Researcher: What surface does the nanobody cover on this MerR family transcriptional regulator from Helicobacter rodentium?

The target sequence: MTYTILEAEHKSGIPSRKIRFWLDKGLFPNIYKDKNGVRLFNQKDIDWLCWINLYRELGMSIKELKYYKDLCEKGDDTLRERLKIIQAQKKKNLAQLAKAQENIAM

The starting nanobody: QVQLQESGGGLVQPGGSLRLSCAASGSTIEDNVMGWYRQAPGKQREPVAISDPAGLIAYAEPVKGRFTISRDNAQNKVYLQMNSLKPEDTAVYYCWLLEFANIRSSWGQGTQVTVSS

Here is the predicted structure of the unmutated complex.
Amino acid sequence: MTYTILEAEHKSGIPSRKIRFWLDKGLFPNIYKDKNGVRLFNQKDIDWLCWINLYRELGMSIKELKYYKDLCEKGDDTLRERLKIIQAQKKKNLAQLAKAQENIAM
Amino acid sequence: QVQLQESGGGLVQPGGSLRLSCAASGSTIEDNVMGWYRQAPGKQREPVAISDPAGLIAYAEPVKGRFTISRDNAQNKVYLQMNSLKPEDTAVYYCWLLEFANIRSSWGQGTQVTVSS
Repeated sequence: MTYTILEAEHKSGIPSRKIRFWLDKGLFPNIYKDKNGVRLFNQKDIDWLCWINLYRELGMSIKELKYYKDLCEKGDDTLRERLKIIQAQKKKNLAQLAKAQENIAM
Repeated sequence: QVQLQESGGGLVQPGGSLRLSCAASGSTIEDNVMGWYRQAPGKQREPVAISDPAGLIAYAEPVKGRFTISRDNAQNKVYLQMNSLKPEDTAVYYCWLLEFANIRSSWGQGTQVTVSS
């Protein structure tokens, strides 16, 4: 029920070097370590990896991802604020697309 | 509990087309991240196409321009239109849902796509 970094790579499709980068940035503050100090991922950690990978690709910062995760851990009372964060990211991506299209037309 | 059921896989010749369908129950797709992954024999599972609830879509580089992910929120289904199929597209294709509220993934059982001459 737990996975090494290499097993997490197989389950998520995310390269282990990318996973290690996010570990070093503190995106998994509660990750379990075994008696030898090896980090082990449970299924919730794998799902969080997939979330990080998606929203990093869409331009969300490490700070924003940490804040989002903190809100998730506070439960359903924060659902509305979490929706606002994702909508704000969509606005940023649409604005970037419009700017890129304007630059190409120049 | 979320359940995902894929259909539409099969045997097709190179250059052919298939449309995969994924029916979701136990949660609505409208509010969740939906996607397709694939796993070829002896390879790692890899993302193919991902659609977030805000309408942003990402495709794996090998399938760009050939595959299209789409949603039917009314029928609670997600689709993968696969055109110009190549032998390297041969894999088991999995429907994937990532719950927005709980950050919890759900997987279908997979559907086989075989592209051979």

Modeller: A mostly helical face, where Trp51, Leu54, Tyr55, Leu58 and Ile86 offer hydrophobic surface alongside the charged Asp47, Arg82 and Lys90. The nanobody meets it mainly through CDR2 and CDR3, and numbering is sequential along each chain. All structures and outcomes here are computed, so real binding may differ.

Researcher: The first mutant changes the nanobody's aspartate 52 to glycine, in CDR2. What does that do?

Modeller: Asp52 hydrogen-bonds to the target's Tyr55. Without it, the modelled interaction gets much stronger, and this becomes the best design so far. Glycine makes no lasting contact, but neighbouring Pro53 now rests against the target's Tyr55 and Leu58, and Ala54 reaches its Asn93. Removing the side chain probably lets this proline-containing loop settle onto the helix.

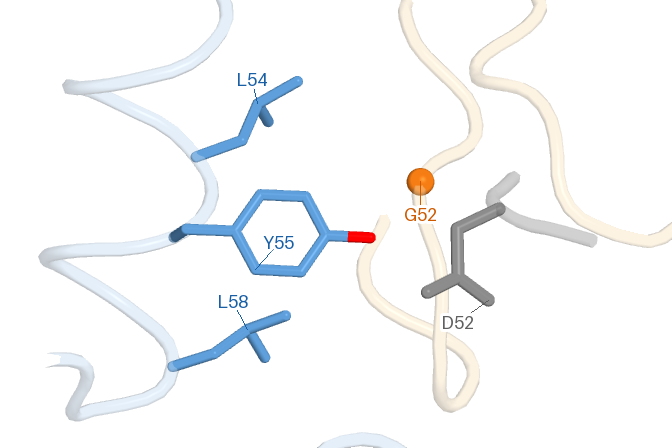
Aspartate 52 to glycine, with the old side chain gray, the new residue orange, and the target's Leu54, Tyr55 and Leu58 blue. Here and below, any dashes link polar atoms that lie close in one sampled model; the description keeps to bonds found in a majority of the models.

Researcher: With Gly52 kept, what about asparagine 102 to glycine in CDR3?

Modeller: Asn102 only grazes the target's Arg82. Computed binding stays about level, so the substitution is not kept. Glycine grazes Arg82 too, and the nanobody's Asp31 gains contact with the target's Ile86. The asparagine side chain seems to contribute little here.

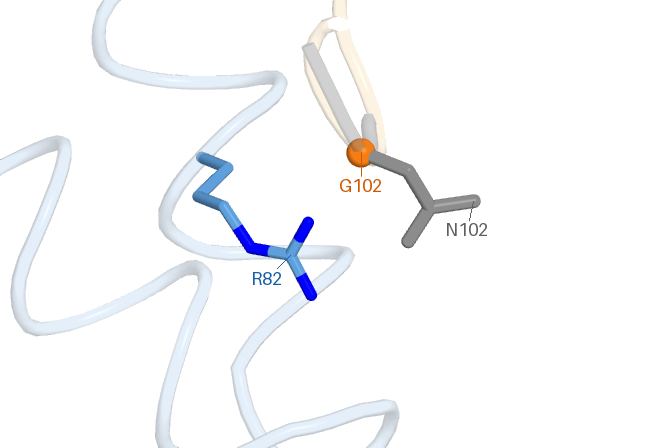
Asparagine 102 to glycine, beside the target's Arg82.

Researcher: And alanine 54 to lysine in CDR2?

Modeller: Ala54 sits against the target's Asn93. This mutant ranks far lower, and the prediction cannot place it reliably. A long, positive side chain may be hard to accommodate so near the target's Lys90.

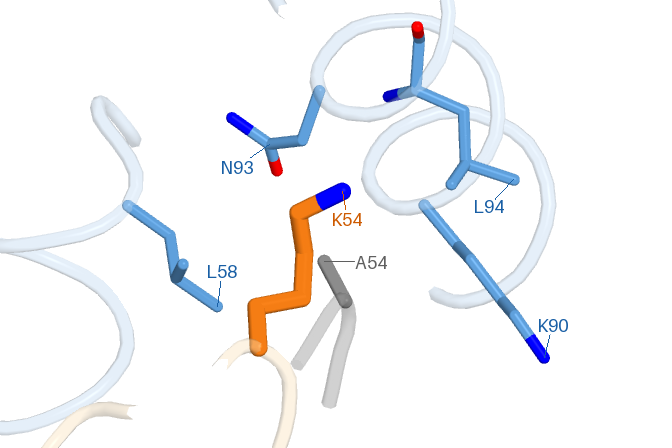
Alanine 54 to lysine, with the target's Leu58, Lys90, Asn93 and Leu94.

Researcher: What happens with serine 105 to glycine in CDR3?

Modeller: Ser105 hydrogen-bonds to the target's Asp47 through both backbone and side chain. The mutant is predicted to bind much more weakly. The backbone bond survives, so the likely cost is the lost hydroxyl bond to the carboxylate, perhaps along with extra flexibility.

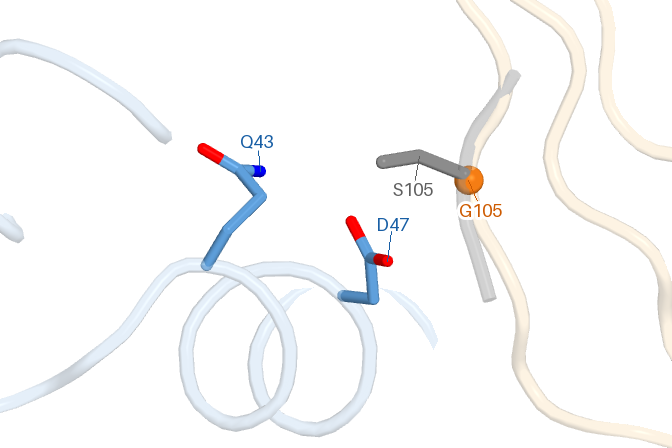
Serine 105 to glycine, near the target's Gln43 and Asp47.

Researcher: Suppose we combine proline 53 to isoleucine, leucine 56 to glutamate and alanine 101 to valine.

Modeller: In CDR2, Pro53 touches the target's Tyr55 and Leu58, and Leu56 its Leu54, Glu57 and Leu58. In CDR3, Ala101's backbone bonds to the target's Arg82. Computed binding goes down sharply. Ile53 meets Lys90 instead, and Glu56 keeps only Leu58, although Val101 adds a backbone bond to Tyr68 and contact with Leu79 and Leu83. CDR2's poorer hydrophobic fit may be responsible, but this mutant cannot separate the substitutions.

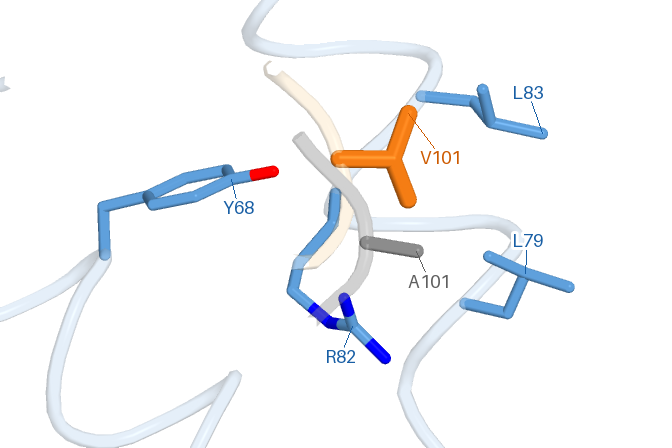
Alanine 101 to valine, among the target's Tyr68, Leu79, Arg82 and Leu83.

Researcher: Then what does leucine 56 to glutamate do alone?

Modeller: It replaces the leucine lying across the target's Leu54, Glu57 and Leu58, and the modelled interaction gets much weaker. Glu56 still reaches both leucines, but the nanobody's Val33 and Ile50 lose the target's Leu54, and Pro53 loses Tyr55. A carboxylate probably suits neither the hydrophobic patch nor the nearby Glu57. It could also account for the previous drop.

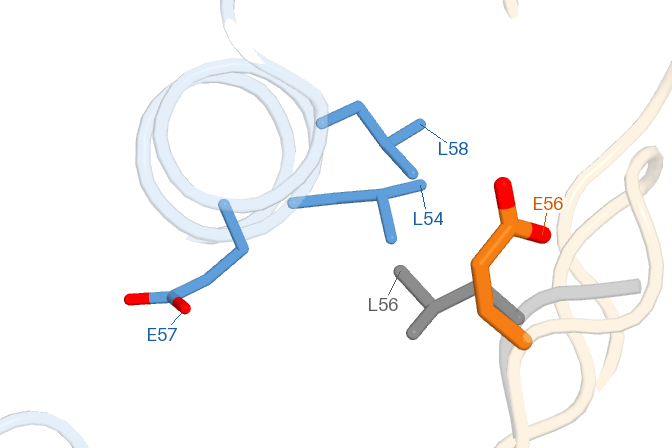
Leucine 56 to glutamate, facing the target's Leu54, Glu57 and Leu58.

Researcher: How about aspartate 31 to leucine, isoleucine 50 to leucine and leucine 98 to aspartate together?

Modeller: Asp31 in CDR1 brushes the target's Gln87 and Lys90, Ile50 in CDR2 touches its Leu54, and Leu98 in CDR3 lies against its Asp47, Cys50 and Trp51. The combination ranks far lower, with no dependable binding geometry. Placing aspartate beside the target's Asp47 is a plausible cause, though the other substitutions may contribute.

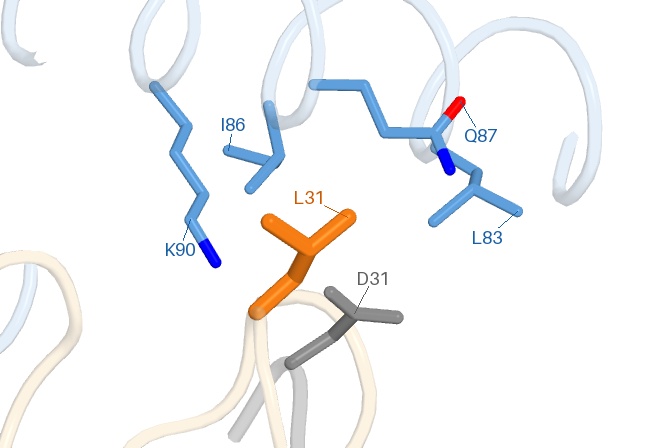
Aspartate 31 to leucine, with the target's Leu83, Ile86, Gln87 and Lys90.

Researcher: What does valine 33 to tyrosine do in CDR1?

Modeller: Val33 touches the target's Leu54. With tyrosine, the nanobody is predicted to bind far more weakly. The ring keeps that contact, but Ile50 loses it, and Pro53 comes away from the target's Tyr55 and Leu58. The extra bulk seems to prop CDR2 off the helix.

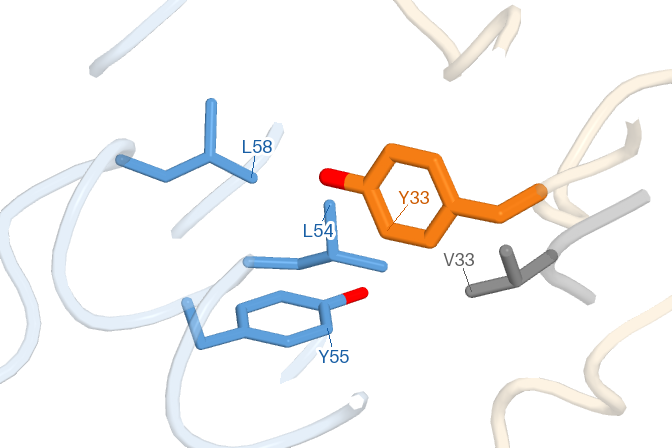
Valine 33 to tyrosine, by the target's Leu54, Tyr55 and Leu58.

Researcher: Within CDR3, take leucine 98 to phenylalanine, phenylalanine 100 to aspartate and alanine 101 to tyrosine.

Modeller: Leu98 touches the target's Asp47, Cys50 and Trp51. Phe100 touches its Leu83 and Ile86 and makes a backbone bond to Tyr68, while Ala101's backbone bonds to Arg82. Computed binding goes down a long way. Asp100 forms hydrogen bonds to Trp51 and Tyr55 and a salt bridge with Lys90, and Tyr101 reaches Tyr68 and Leu79. However, Phe98 and Trp96 both lose the target's Cys50, and Ile50 and Leu56 lose its Leu54. The polar gains apparently cannot repay the lost hydrophobic contact, though no single substitution can be blamed.

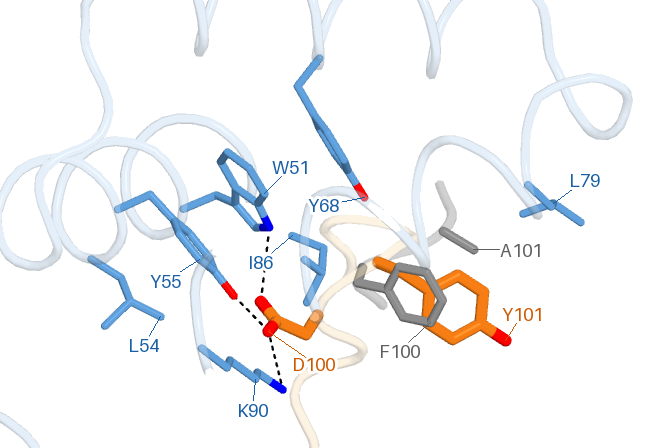
Phenylalanine 100 to aspartate and alanine 101 to tyrosine, with the target's Trp51, Leu54, Tyr55, Tyr68, Leu79, Ile86 and Lys90.

Researcher: And serine 105 to asparagine?

Modeller: This replaces the serine hydrogen-bonded to the target's Asp47. The mutant ranks much lower, and its placement is uncertain. Asparagine can donate hydrogen bonds, but taken with the glycine result, this suggests the site needs serine's short reach as well as its polarity.

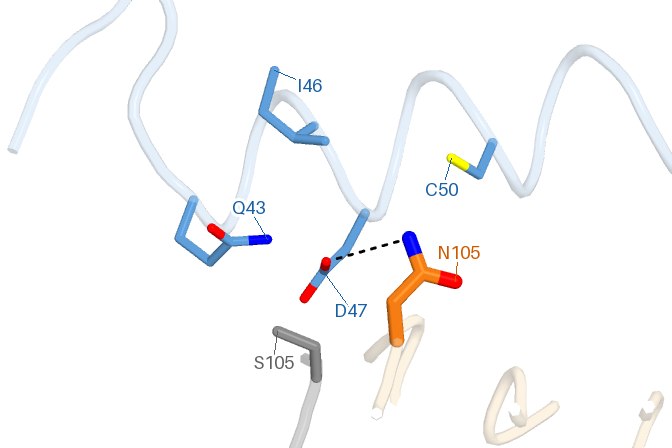
Serine 105 to asparagine, near the target's Gln43, Ile46, Asp47 and Cys50.

Researcher: What about leucine 98 to arginine?

Modeller: Leu98 sits against the target's Asp47, Cys50 and Trp51. The modelled interaction gets far weaker, and no trustworthy arrangement emerges. Although arginine could in principle pair with Asp47, the surface by Cys50 and Trp51 probably needs a nonpolar partner.

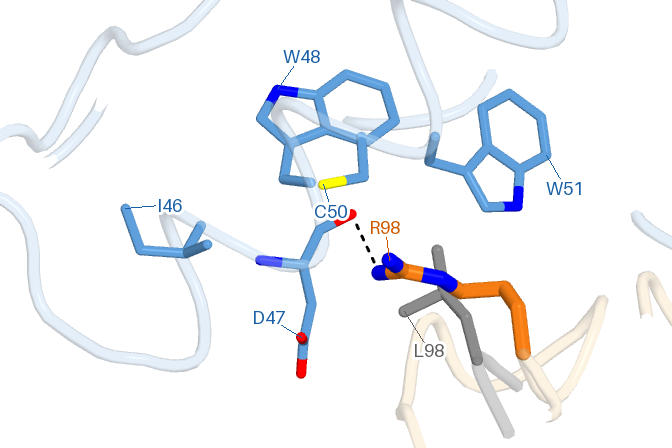
Leucine 98 to arginine, with the target's Ile46, Asp47, Trp48, Cys50 and Trp51.

Researcher: Consider proline 53 to threonine, alanine 54 to glycine and alanine 101 to leucine.

Modeller: Pro53 touches the target's Tyr55 and Leu58, Ala54 its Asn93, and Ala101's backbone bonds to its Arg82. The mutant ranks about the same, leaving the best design so far unchanged. Thr53 only skims the helix, Gly54 has no stable contact, and Ile50 loses the target's Leu54. Meanwhile, Leu101 adds a backbone bond to Tyr68 and leans on Arg82 and Leu83, and Asn102 bonds to Arg82. Gains in CDR3 may offset losses in CDR2.

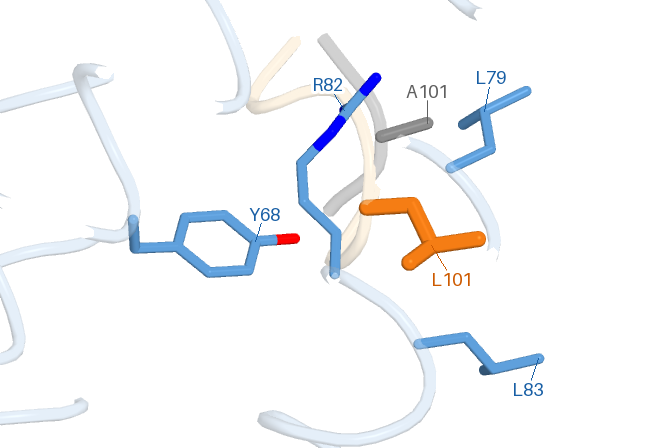
Alanine 101 to leucine, among the target's Tyr68, Leu79, Arg82 and Leu83.

Researcher: How does leucine 98 to glutamine fare?

Modeller: It removes the same leucine from the target's Asp47, Cys50 and Trp51. Binding is predicted to be much weaker, and the complex cannot be modelled with confidence. Glutamine is neutral, so arginine's problem probably goes beyond charge: polar side chains seem unsuited to this spot.

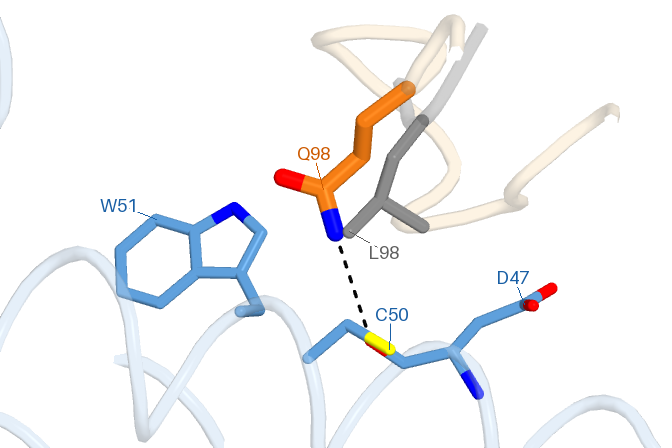
Leucine 98 to glutamine, facing the target's Asp47, Cys50 and Trp51.

Researcher: And isoleucine 103 to leucine in CDR3?

Modeller: Ile103 nestles among the target's Asp47, Trp48, Trp51, Tyr68 and Cys72. Computed binding goes down steeply, leaving no reliable pose. The two side chains are alike in size and hydrophobicity, so this aromatic pocket probably selects for shape, favoring isoleucine's branch close to the backbone.

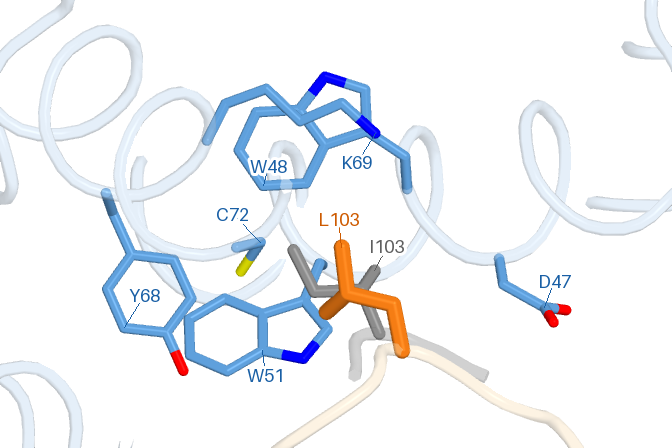
Isoleucine 103 to leucine, among the target's Asp47, Trp48, Trp51, Tyr68, Lys69 and Cys72.

Researcher: What comes of glutamate 30 to serine, glycine 52 to aspartate, proline 53 to isoleucine and alanine 58 to asparagine?

Modeller: Glu30 in CDR1 brushes the target's Lys90. In CDR2, Gly52 and Ala58 have no lasting contacts, while Pro53 touches the target's Tyr55 and Leu58. The mutant ranks higher and becomes the best design so far, with all these substitutions carried forward.

The nanobody shifts position. Asp52 bonds to the target's Tyr55 again, Ile53 meets its Ile86, Asn58 meets its Glu57, and Ser30 makes no steady contact. Ala54 trades Asn93 for a backbone bond to Lys90, and Leu56 trades Leu54 for Gln89. Aspartate's value at 52 may depend on its neighbours and the pose, but the gain belongs to the whole set.

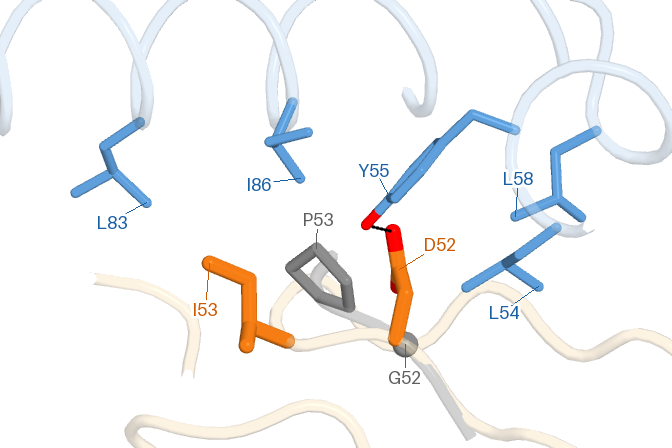
Proline 53 to isoleucine and glycine 52 to aspartate, with the old binder laid onto the new pose by the target's Leu54, Tyr55, Leu58, Leu83 and Ile86.

Researcher: From there, what about asparagine 58 to aspartate, leucine 98 to glutamate and isoleucine 103 to leucine?

Modeller: Asn58 touches the target's Glu57, Leu98 its Asp47 and Trp51, and Ile103 its Asp47, Trp48 and Trp51. The modelled interaction gets much weaker, with no convincing placement. Both new carboxylates would sit near acidic target residues, and Leu103 alone already costs heavily in the earlier design, so any of them could contribute.

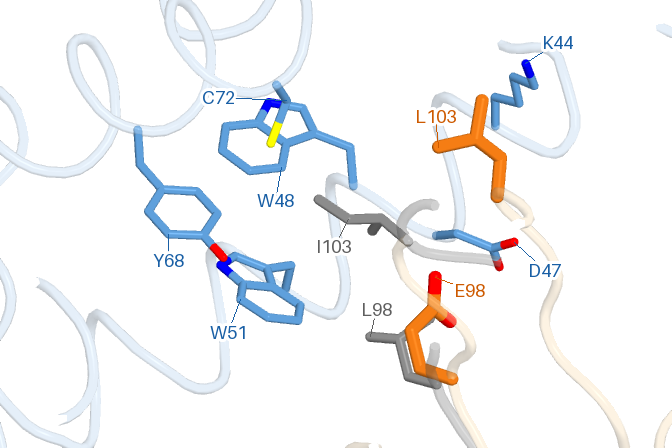
Isoleucine 103 to leucine and leucine 98 to glutamate, laid onto the earlier design's pose by the target's Lys44, Asp47, Trp48, Trp51, Tyr68 and Cys72.

Researcher: And aspartate 52 to glycine, isoleucine 53 to proline and phenylalanine 100 to isoleucine?

Modeller: Asp52 bonds to the target's Tyr55, Ile53 touches its Ile86, and Phe100 lies against its Leu79, Arg82 and Leu83. This mutant is predicted to bind more tightly than the best design so far, and replaces it.

The pose shifts again. Gly52 just grazes the target's Leu54, while Pro53 covers its Leu54, Tyr55 and Leu58. Ile100 fits against Trp51, Tyr55 and Ile86, with backbone bonds to Trp51 and Tyr68. Ala54 leaves Lys90 for Leu58, and the framework's Pro47 reaches the target's Ser12 and Gly13. A smaller hydrophobe at 100 may complement the restored glycine and proline, though its effect is not isolated.

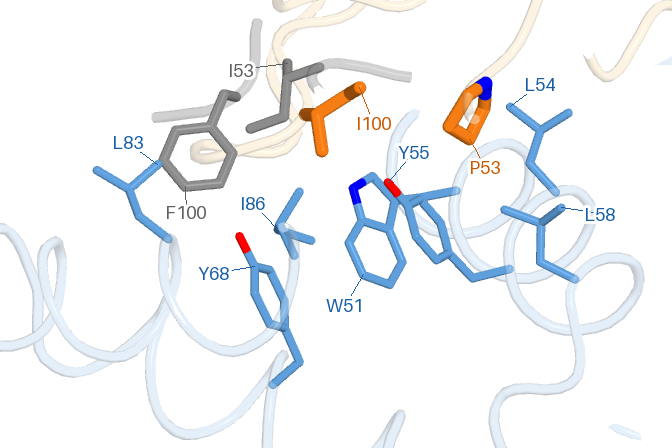
Phenylalanine 100 to isoleucine and isoleucine 53 to proline, with the target's Trp51, Leu54, Tyr55, Leu58, Tyr68, Leu83 and Ile86.

Researcher: Which design is best overall?

Modeller: That one. It ranks far higher than the start and has a confidently predicted interface. It carries glutamate 30 to serine, aspartate 52 to glycine, alanine 58 to asparagine and phenylalanine 100 to isoleucine.

Its sequence: QVQLQESGGGLVQPGGSLRLSCAASGSTISDNVMGWYRQAPGKQREPVAISGPAGLINYAEPVKGRFTISRDNAQNKVYLQMNSLKPEDTAVYYCWLLEIANIRSSWGQGTQVTVSS

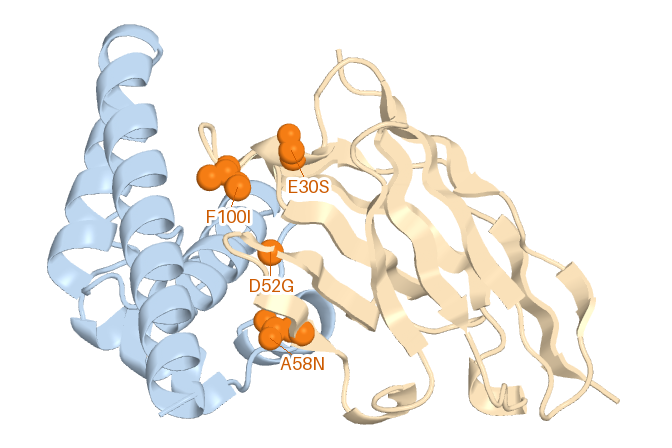
The final complex, with the target pale blue, the binder pale orange, and side chains that differ from the start as orange spheres.

Researcher: So what does this target want from a binder?

Modeller: The predictions favor closely fitted hydrophobic side chains on two patches. Over the target's Leu54, Tyr55 and Leu58, they favor a compact Val33, Ile50 and Leu56, with Gly52 preceding Pro53 and a small residue at 54. Around the target's Trp51, they favor Leu98, a hydrophobe such as isoleucine at 100, and specifically isoleucine at 103. Ser105 supplies a short hydrogen-bonding side chain for the target's Asp47, while the backbone at 100 and 101 bonds to its Trp51, Tyr68 and Arg82.

They disfavor bulk at the binder's position 33, lysine at 54, negative charge at 56, polar or charged residues at 98, and trading hydrophobic fit for extra polar bonds.